# Substitutions in a minibinder against molybdopterin synthase catalytic subunit 1

The starting design was a 92-residue helical minibinder directed at molybdopterin synthase catalytic subunit 1. All structures and binding changes described here came from computation, and none was observed experimentally.

Target sequence: MTDPVTELDSEPTVVLSDIREEPLSVDEVLALVQHPRCGGIALFVGVVRDHDHGAPVSALDYSAHPSVAQELQRVCREVADRHDVARLAAVHRVGHLEIGDRAVVAAVSAPHRGEAFEACRDLIDTLKSTVPIWKHQLFSDGSDEWVGLP

Starting binder sequence: SMFDKLIEILKKLPRRGRAQEIYNNILYDLKLAKKMDDPEEARAYFRENLDDYYEDVKAEEESTASMKMAEKMIEKIMEAFEELEAEEEAAQ

Computed backbone of the complex, before any changes:
């Protein structure tokens, strides 16, 4: 505790946690996490690449367990609670995606950049390890692979 | 455990398309149920989810090969689950 005077006077807010089939908006997420006491916003955008592990990818499908929205909300709440942050948002896309489409957009606002980066990293790592979303990659040679929780 | 045995059975079943999606769901449920402290809650959790998947697959109007595969997967897991529950009850 090197700074006993709090810069935030309320509990962190999860302003968005959602699973969507439509294209994701970075502007929406950035607007939702803005806070007058926060000079730092960390943003992560996960996009579909044209290769994985050196193999060319042509398309990707995301599917999710029926509990996915509840689990995403839980993860967002837990991450928000363990960091000195103001607002947190995460949205993950499901369904069919093309190369370049946004699969996930996440953002965290905090008084300064350090807290924002730490929380955003933690959010993405926790999401990828615990939220039941699976991706089905179609490679250019016609092969496929499923990646994700179990 | 019962859930470890069900995981082993599940992993041997053929799967693609819709059946792979159902496989992913069931495996997730089995791993979560295995971690629950209360065995009765774990069994109820798994049974409820499994019943939901079965009703969803049976309600589909189109019957592709992968959807038939998904339905058969659920039926095999249901049968195994009932057998393992009966074995535990008989052992008491």
């Amino acid at each position: 505790m090197t700074d006993p005077v709090t810069e935030l006077d309320s509990e962190p807010t999860v302003v968005l946690s959602d699973i969507r089939e439509e294209p994701l908006s970075v502007d929406e997420v950035l607007a939702l996490v803005q806070h007058p006491r926060c000079g730092g916003i960390a943003l992560f955008v996960g996009v579909v690449r044209d290769h994985d592990h050196g193999a060319p990818v042509s398309a990707l499908d995301y599917s999710a367990h029926p509990s996915v929205a509840q689990e995403l909300q839980r993860v967002c709440r837990e991450v928000a609670d363990r960091h000195d942050v103001a607002r947190l948002a995460a949205v993950h896309r499901v369904g069919h995606l093309e190369i370049g489409d946004r699969a996930v957009v996440a953002a965290v606002s905090a008084p300064h950049r350090g807290e924002a980066f730490e929380a955003c990293r933690d959010l993405i790592d926790t999401l990828k390890s615990t939220v039941p979303i699976w991706k089905h990659q179609l490679f250019s040679d016609g092969s496929d692979e499923w990646v994700g929780l179990p | 455990s019962m859930f470890d045995k069900l995981i082993e059975i599940l992993k041997k079943l053929p799967r693609r398309g819709r059946a792979q999606e159902i496989y992913n769901n069931i495996l997730y449920d089995l791993k979560l149920a295995k971690k629950m402290d209360d065995p009765e809650e774990a069994r109820a959790y798994f049974r409820e989810n499994l019943d939901d998947y079965y009703e969803d697959v049976k309600a589909e109007e189109e019957s592709t090969a992968s959807m038939k595969m998904a339905e058969k997967m659920i039926e095999k897991i249901m049968e195994a689950f009932e057998e393992l529950e009966a074995e535990e009850e008989a052992a008491q």

The binder met the target mainly through helix 2. Its Gln20 and Asn24 rested on the target's strand residues Trp146 and Trp134, respectively. Binder Asn25 and Asp29 lay against the target's loop residue His65, with Asp29 also hydrogen-bonding to it. Binder Tyr28 reached target His65, Pro132 and Trp134, while binder Lys31 leaned on target Pro150. From helix 3, Tyr53 hydrogen-bonded to the same His65 and packed against the neighbouring Pro66.

Each mutant carried one substitution in the binder and was compared with the incumbent, the best design up to that point.

## 1. Glu21Thr

Glu21Thr, in helix 2, was predicted to be deleterious. Glutamate had only grazed the target's Ser63 and Trp146, and threonine made no lasting contact at all. The shorter, β-branched side chain may have lacked the reach, or suited the helix less well. The starting design remained the incumbent.

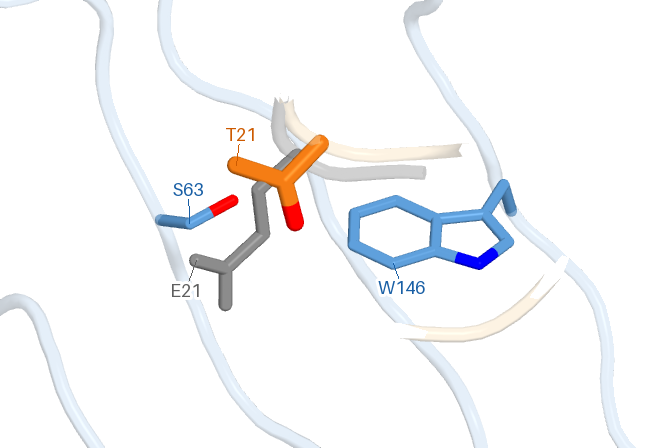
Glu21Thr beside target Ser63 and Trp146, with the old side chain in gray, the new one in orange and target residues in blue. Here and below, any dashes link polar atoms that lie close in one sampled model; the text goes by what most predictions agree on, which may be fewer bonds.

## 2. Val57Leu

Val57Leu was predicted to be neutral and was not kept. Neither side chain at this helix 3 position engaged the target consistently, so the added bulk had no evident role at the interface.

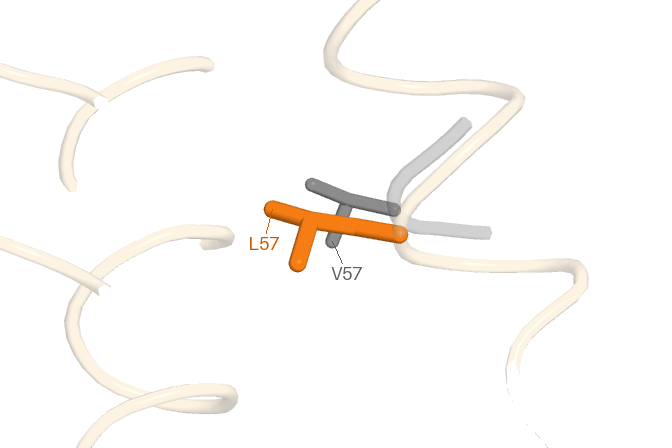
Val57Leu, with no target residue close enough to be drawn.

## 3. Asn25Tyr

Asn25Tyr was expected to help, and this mutant became the incumbent. Asparagine had touched only the target's His65. Tyrosine spread across Ala64, His65, Pro66 and Trp134 and hydrogen-bonded to the Ala64 backbone. A broad ring probably covered this patch of rings and small nonpolar groups better than a short amide could. Elsewhere, binder Lys31 stopped packing on target Pro150.

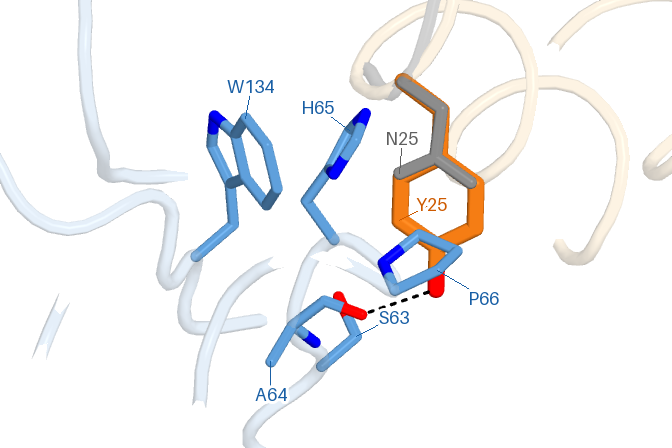
Asn25Tyr with target Ser63, Ala64, His65, Pro66 and Trp134.

## 4. Tyr28Phe

Tyr28Phe was predicted to be tolerated, with no clear gain. In the incumbent, this helix 2 tyrosine lay against the target's His65, Pro132, Trp134 and Leu149. Phenylalanine exchanged the Trp134 contact for one with Glu71 and kept the rest. The hydroxyl therefore seemed dispensable, although Tyr28 stayed.

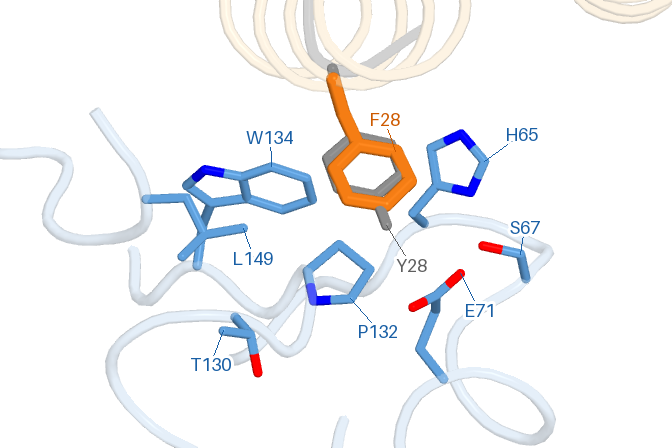
Tyr28Phe among target residues including His65, Glu71, Pro132, Trp134 and Leu149.

## 5. Tyr25Lys

Tyr25Lys was predicted to be damaging, so tyrosine was retained. Lysine still reached the target's His65, Pro66 and Trp134, but lost both the packing and the hydrogen bond at Ala64. A flexible, charged chain was probably a poor replacement for a flat ring on this surface.

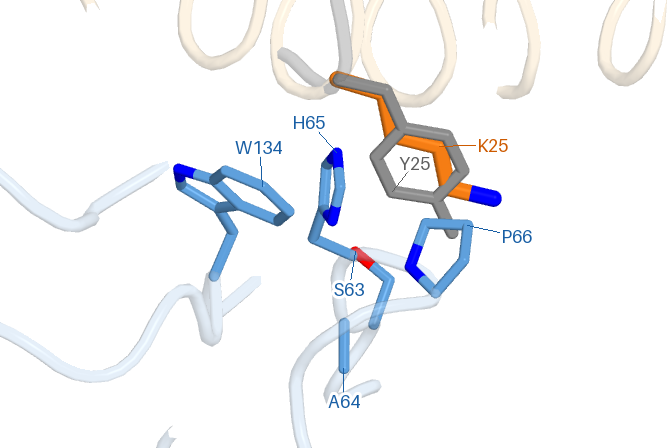
Tyr25Lys with target Ser63, Ala64, His65, Pro66 and Trp134.

## 6. Tyr53Asp

Tyr53Asp was expected to hurt and was discarded. Tyrosine had extended from helix 3 to hydrogen-bond with the target's His65 and rest on Pro66. Aspartate held on to neither residue, presumably because it was too short and offered no ring to lay against the proline.

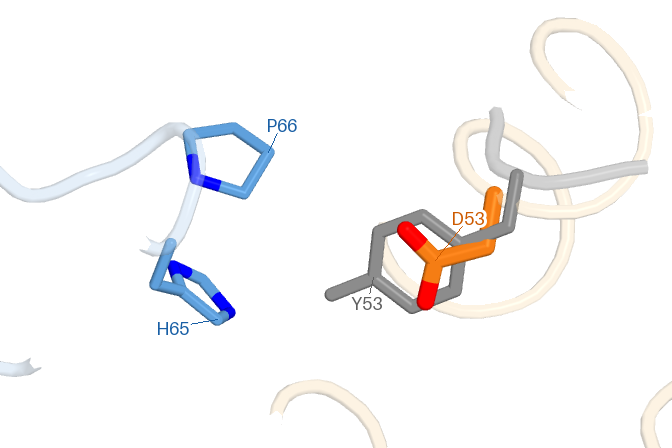
Tyr53Asp near target His65 and Pro66.

## 7. Lys31Asn

The prediction for Lys31Asn was neutral, and the incumbent stood. In the incumbent, this helix 2 lysine hydrogen-bonded to the backbone of the target's Pro150, which asparagine only brushed. Binder Leu27 gained contact with Pro150, while binder Glu21 lost its packing on target Ser63. Either the lysine's bond was worth little or the leucine contact made up for it.

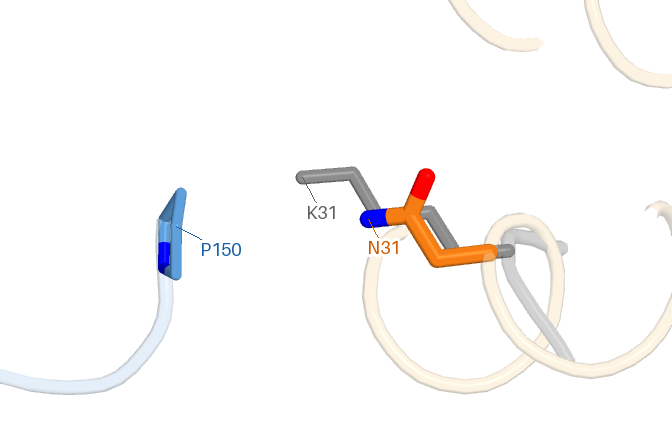
Lys31Asn next to target Pro150.

## 8. Tyr28Leu

Tyr28Leu was predicted to be deleterious and was set aside. Leucine preserved the contacts with the target's His65 and Pro132 but gave up Trp134 and Leu149. Since phenylalanine had been tolerated, the position appeared to need the breadth of an aromatic ring more than hydrophobicity alone.

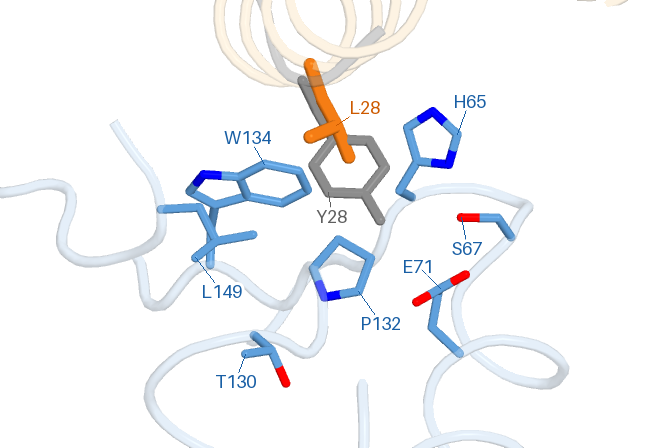
Tyr28Leu among target residues including His65, Pro132, Trp134 and Leu149.

## 9. Asp29Asn

Asp29Asn was predicted to be severely damaging, and aspartate stayed. Both side chains hydrogen-bonded from helix 2 to the target's His65, and the only other change was that binder Glu21 no longer packed on target Ser63. These contacts did not explain so large a penalty. One plausible cause was the lost negative charge, since a carboxylate accepts hydrogen bonds more strongly than an amide and can form a salt bridge with a protonated histidine.

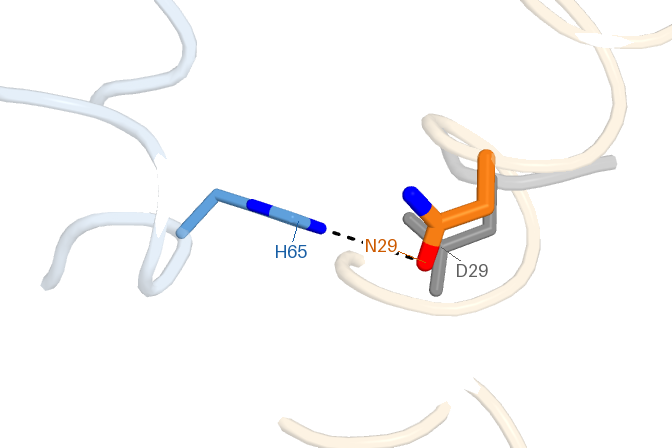
Asp29Asn beside target His65.

## 10. Asn24Tyr

Asn24Tyr was expected to hurt and was not adopted. Asparagine had rested on the target's Trp134, and tyrosine reached Trp146 as well. Binder Glu21 also gained a hydrogen bond to target Ser63. However, binder Tyr28 traded target Leu149 for Pro150, and binder Lys31 lost its bond to the Pro150 backbone. The larger ring may have disturbed its neighbours along helix 2 by more than its extra packing repaid.

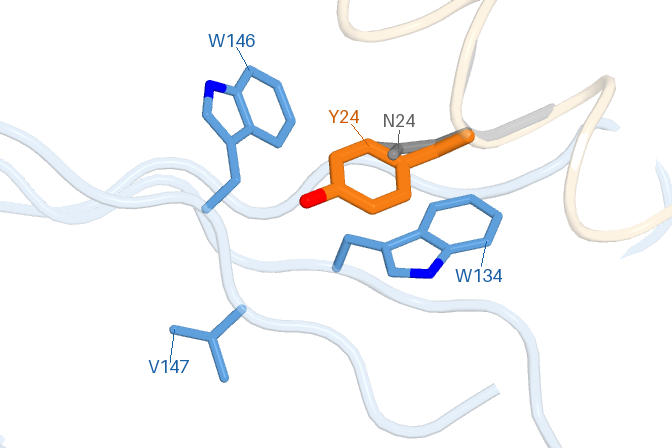
Asn24Tyr with target Trp134, Trp146 and Val147.

## 11. Tyr53His

Tyr53His was predicted to be beneficial and joined Tyr25 in the new incumbent. Histidine gave up tyrosine's hydrogen bond to the target's His65 and instead packed against both His65 and Pro66. Taken with the aspartate result, this suggested that a ring fitting closely against the loop mattered more than the hydrogen bond.

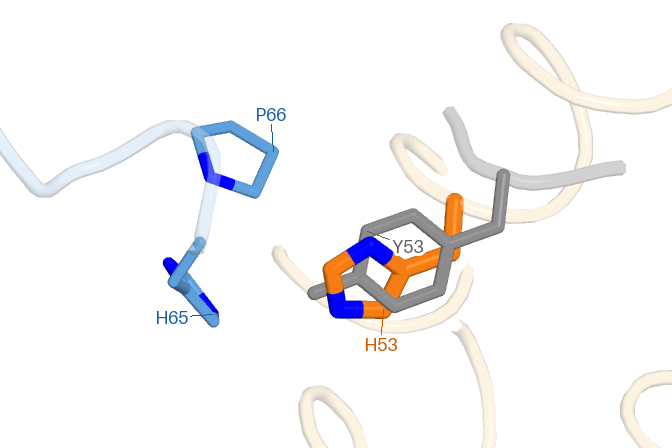
Tyr53His near target His65 and Pro66.

## 12. Tyr25Trp

Tyr25Trp was predicted to be neutral, leaving the incumbent unchanged. Tryptophan reproduced tyrosine's packing on the target's Ala64, His65, Pro66 and Trp134, along with the hydrogen bond to the Ala64 backbone. Binder Glu21 lost its contact with target Ser63. The site apparently had room for a larger ring system but offered it nothing further.

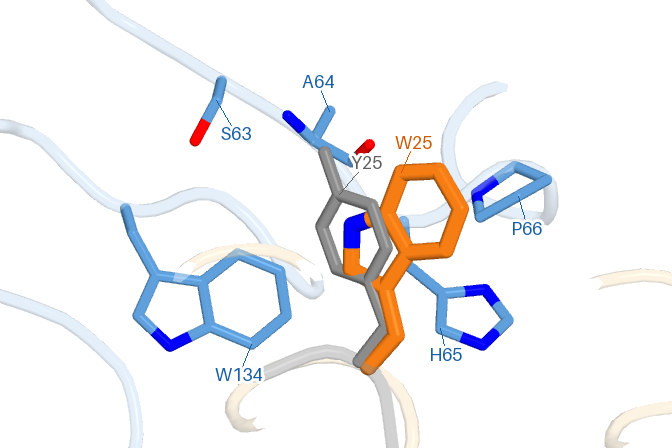
Tyr25Trp with target Ser63, Ala64, His65, Pro66 and Trp134.

## 13. Tyr25Phe

Tyr25Phe was predicted to be advantageous and was carried forward with His53. Phenylalanine kept the packing on the target's Ala64, His65, Pro66 and Trp134 but could not hydrogen-bond to Ala64. Nearby, binder Glu21 gained a hydrogen bond to target Ser63. Aromatic packing thus seemed to be the main contribution at position 25. The gain may have come from the new Glu21 bond or from no longer having to strip water from a hydroxyl.

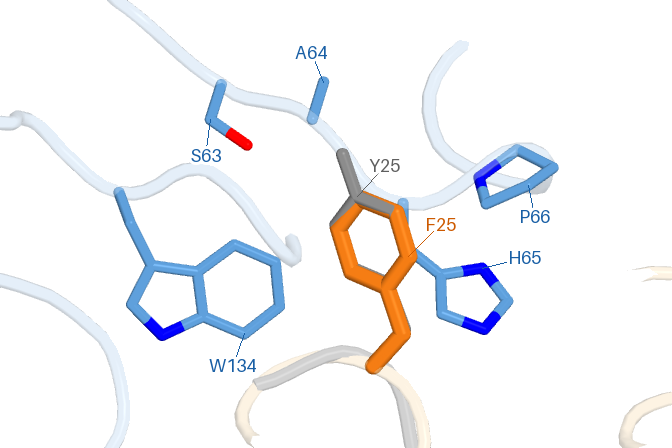
Tyr25Phe with target Ser63, Ala64, His65, Pro66 and Trp134.

## 14. Leu32Met

Leu32Met was predicted to be tolerated but brought no advantage, so leucine stayed. Although this position belonged to helix 2, neither hydrophobic side chain maintained contact with the target.

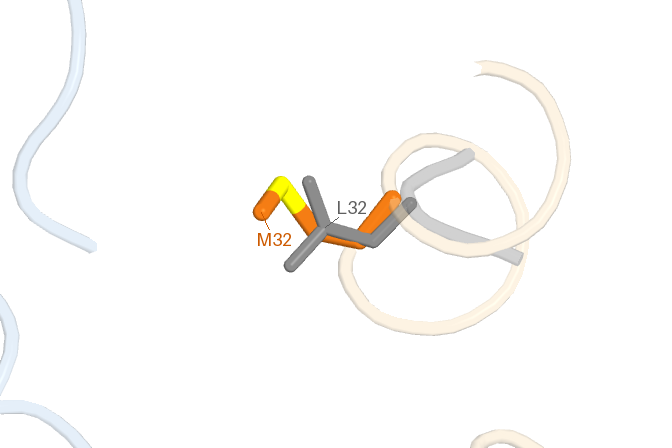
Leu32Met, with no target residue near enough to be shown.

## 15. Asp52Asn

Asp52Asn was expected neither to help nor to hurt, and it was not kept. Neither residue at this helix 3 position had a persistent target contact. The same loss of charge had carried a heavy predicted cost at position 29, probably because that aspartate directly engaged the target's His65.

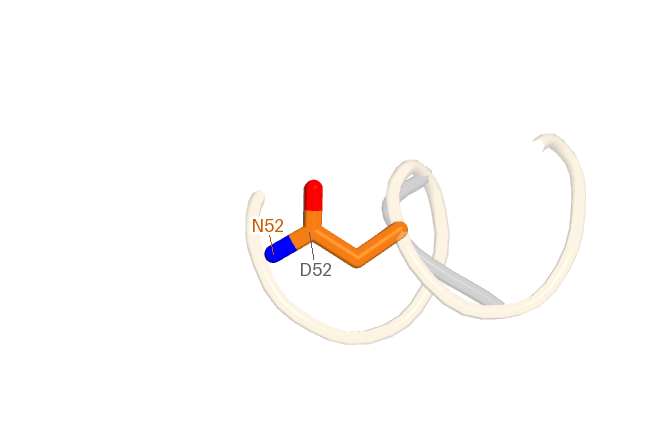
Asp52Asn, with no target residue within drawing range.

## The final design

The best design overall differed from the start by Asn25Phe, reached by way of tyrosine, and Tyr53His. It was predicted to be far better than the starting design, and its interface was modelled with confidence.

Final binder sequence: SMFDKLIEILKKLPRRGRAQEIYNFILYDLKLAKKMDDPEEARAYFRENLDDHYEDVKAEEESTASMKMAEKMIEKIMEAFEELEAEEEAAQ

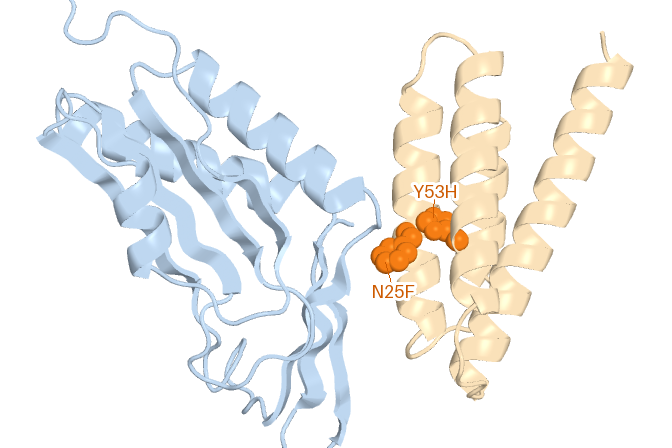
The whole final complex, with the target in pale blue, the binder in pale orange and the side chains that differ from the start as orange spheres.

## What the predictions favor

The predictions favor a binder that surrounds the target's His65–Pro66 loop with rings and a carboxylate. Binder position 25 suits an aromatic residue spanning target Ala64, His65, Pro66 and Trp134, with phenylalanine preferred to tyrosine or tryptophan. Position 28 needs tyrosine or phenylalanine against target His65, Pro132 and Leu149. Position 53 does best with histidine on target His65 and Pro66. Position 29 should keep its aspartate, hydrogen-bonded to target His65.

Along the target's strands, the predictions favor keeping binder Glu21 by Ser63 and Trp146, and the compact binder Asn24 on Trp134. Binder Gln20 also rests on Trp146 but was never varied. The substitutions tried at binder positions 31, 32, 52 and 57 made little predicted difference.

The changes to avoid are, above all, asparagine at 29, and also threonine at 21, tyrosine at 24, lysine at 25, leucine at 28 and aspartate at 53. At positions 25 and 53, the predictions favor a well-fitting ring even at the cost of that side chain's hydrogen bond.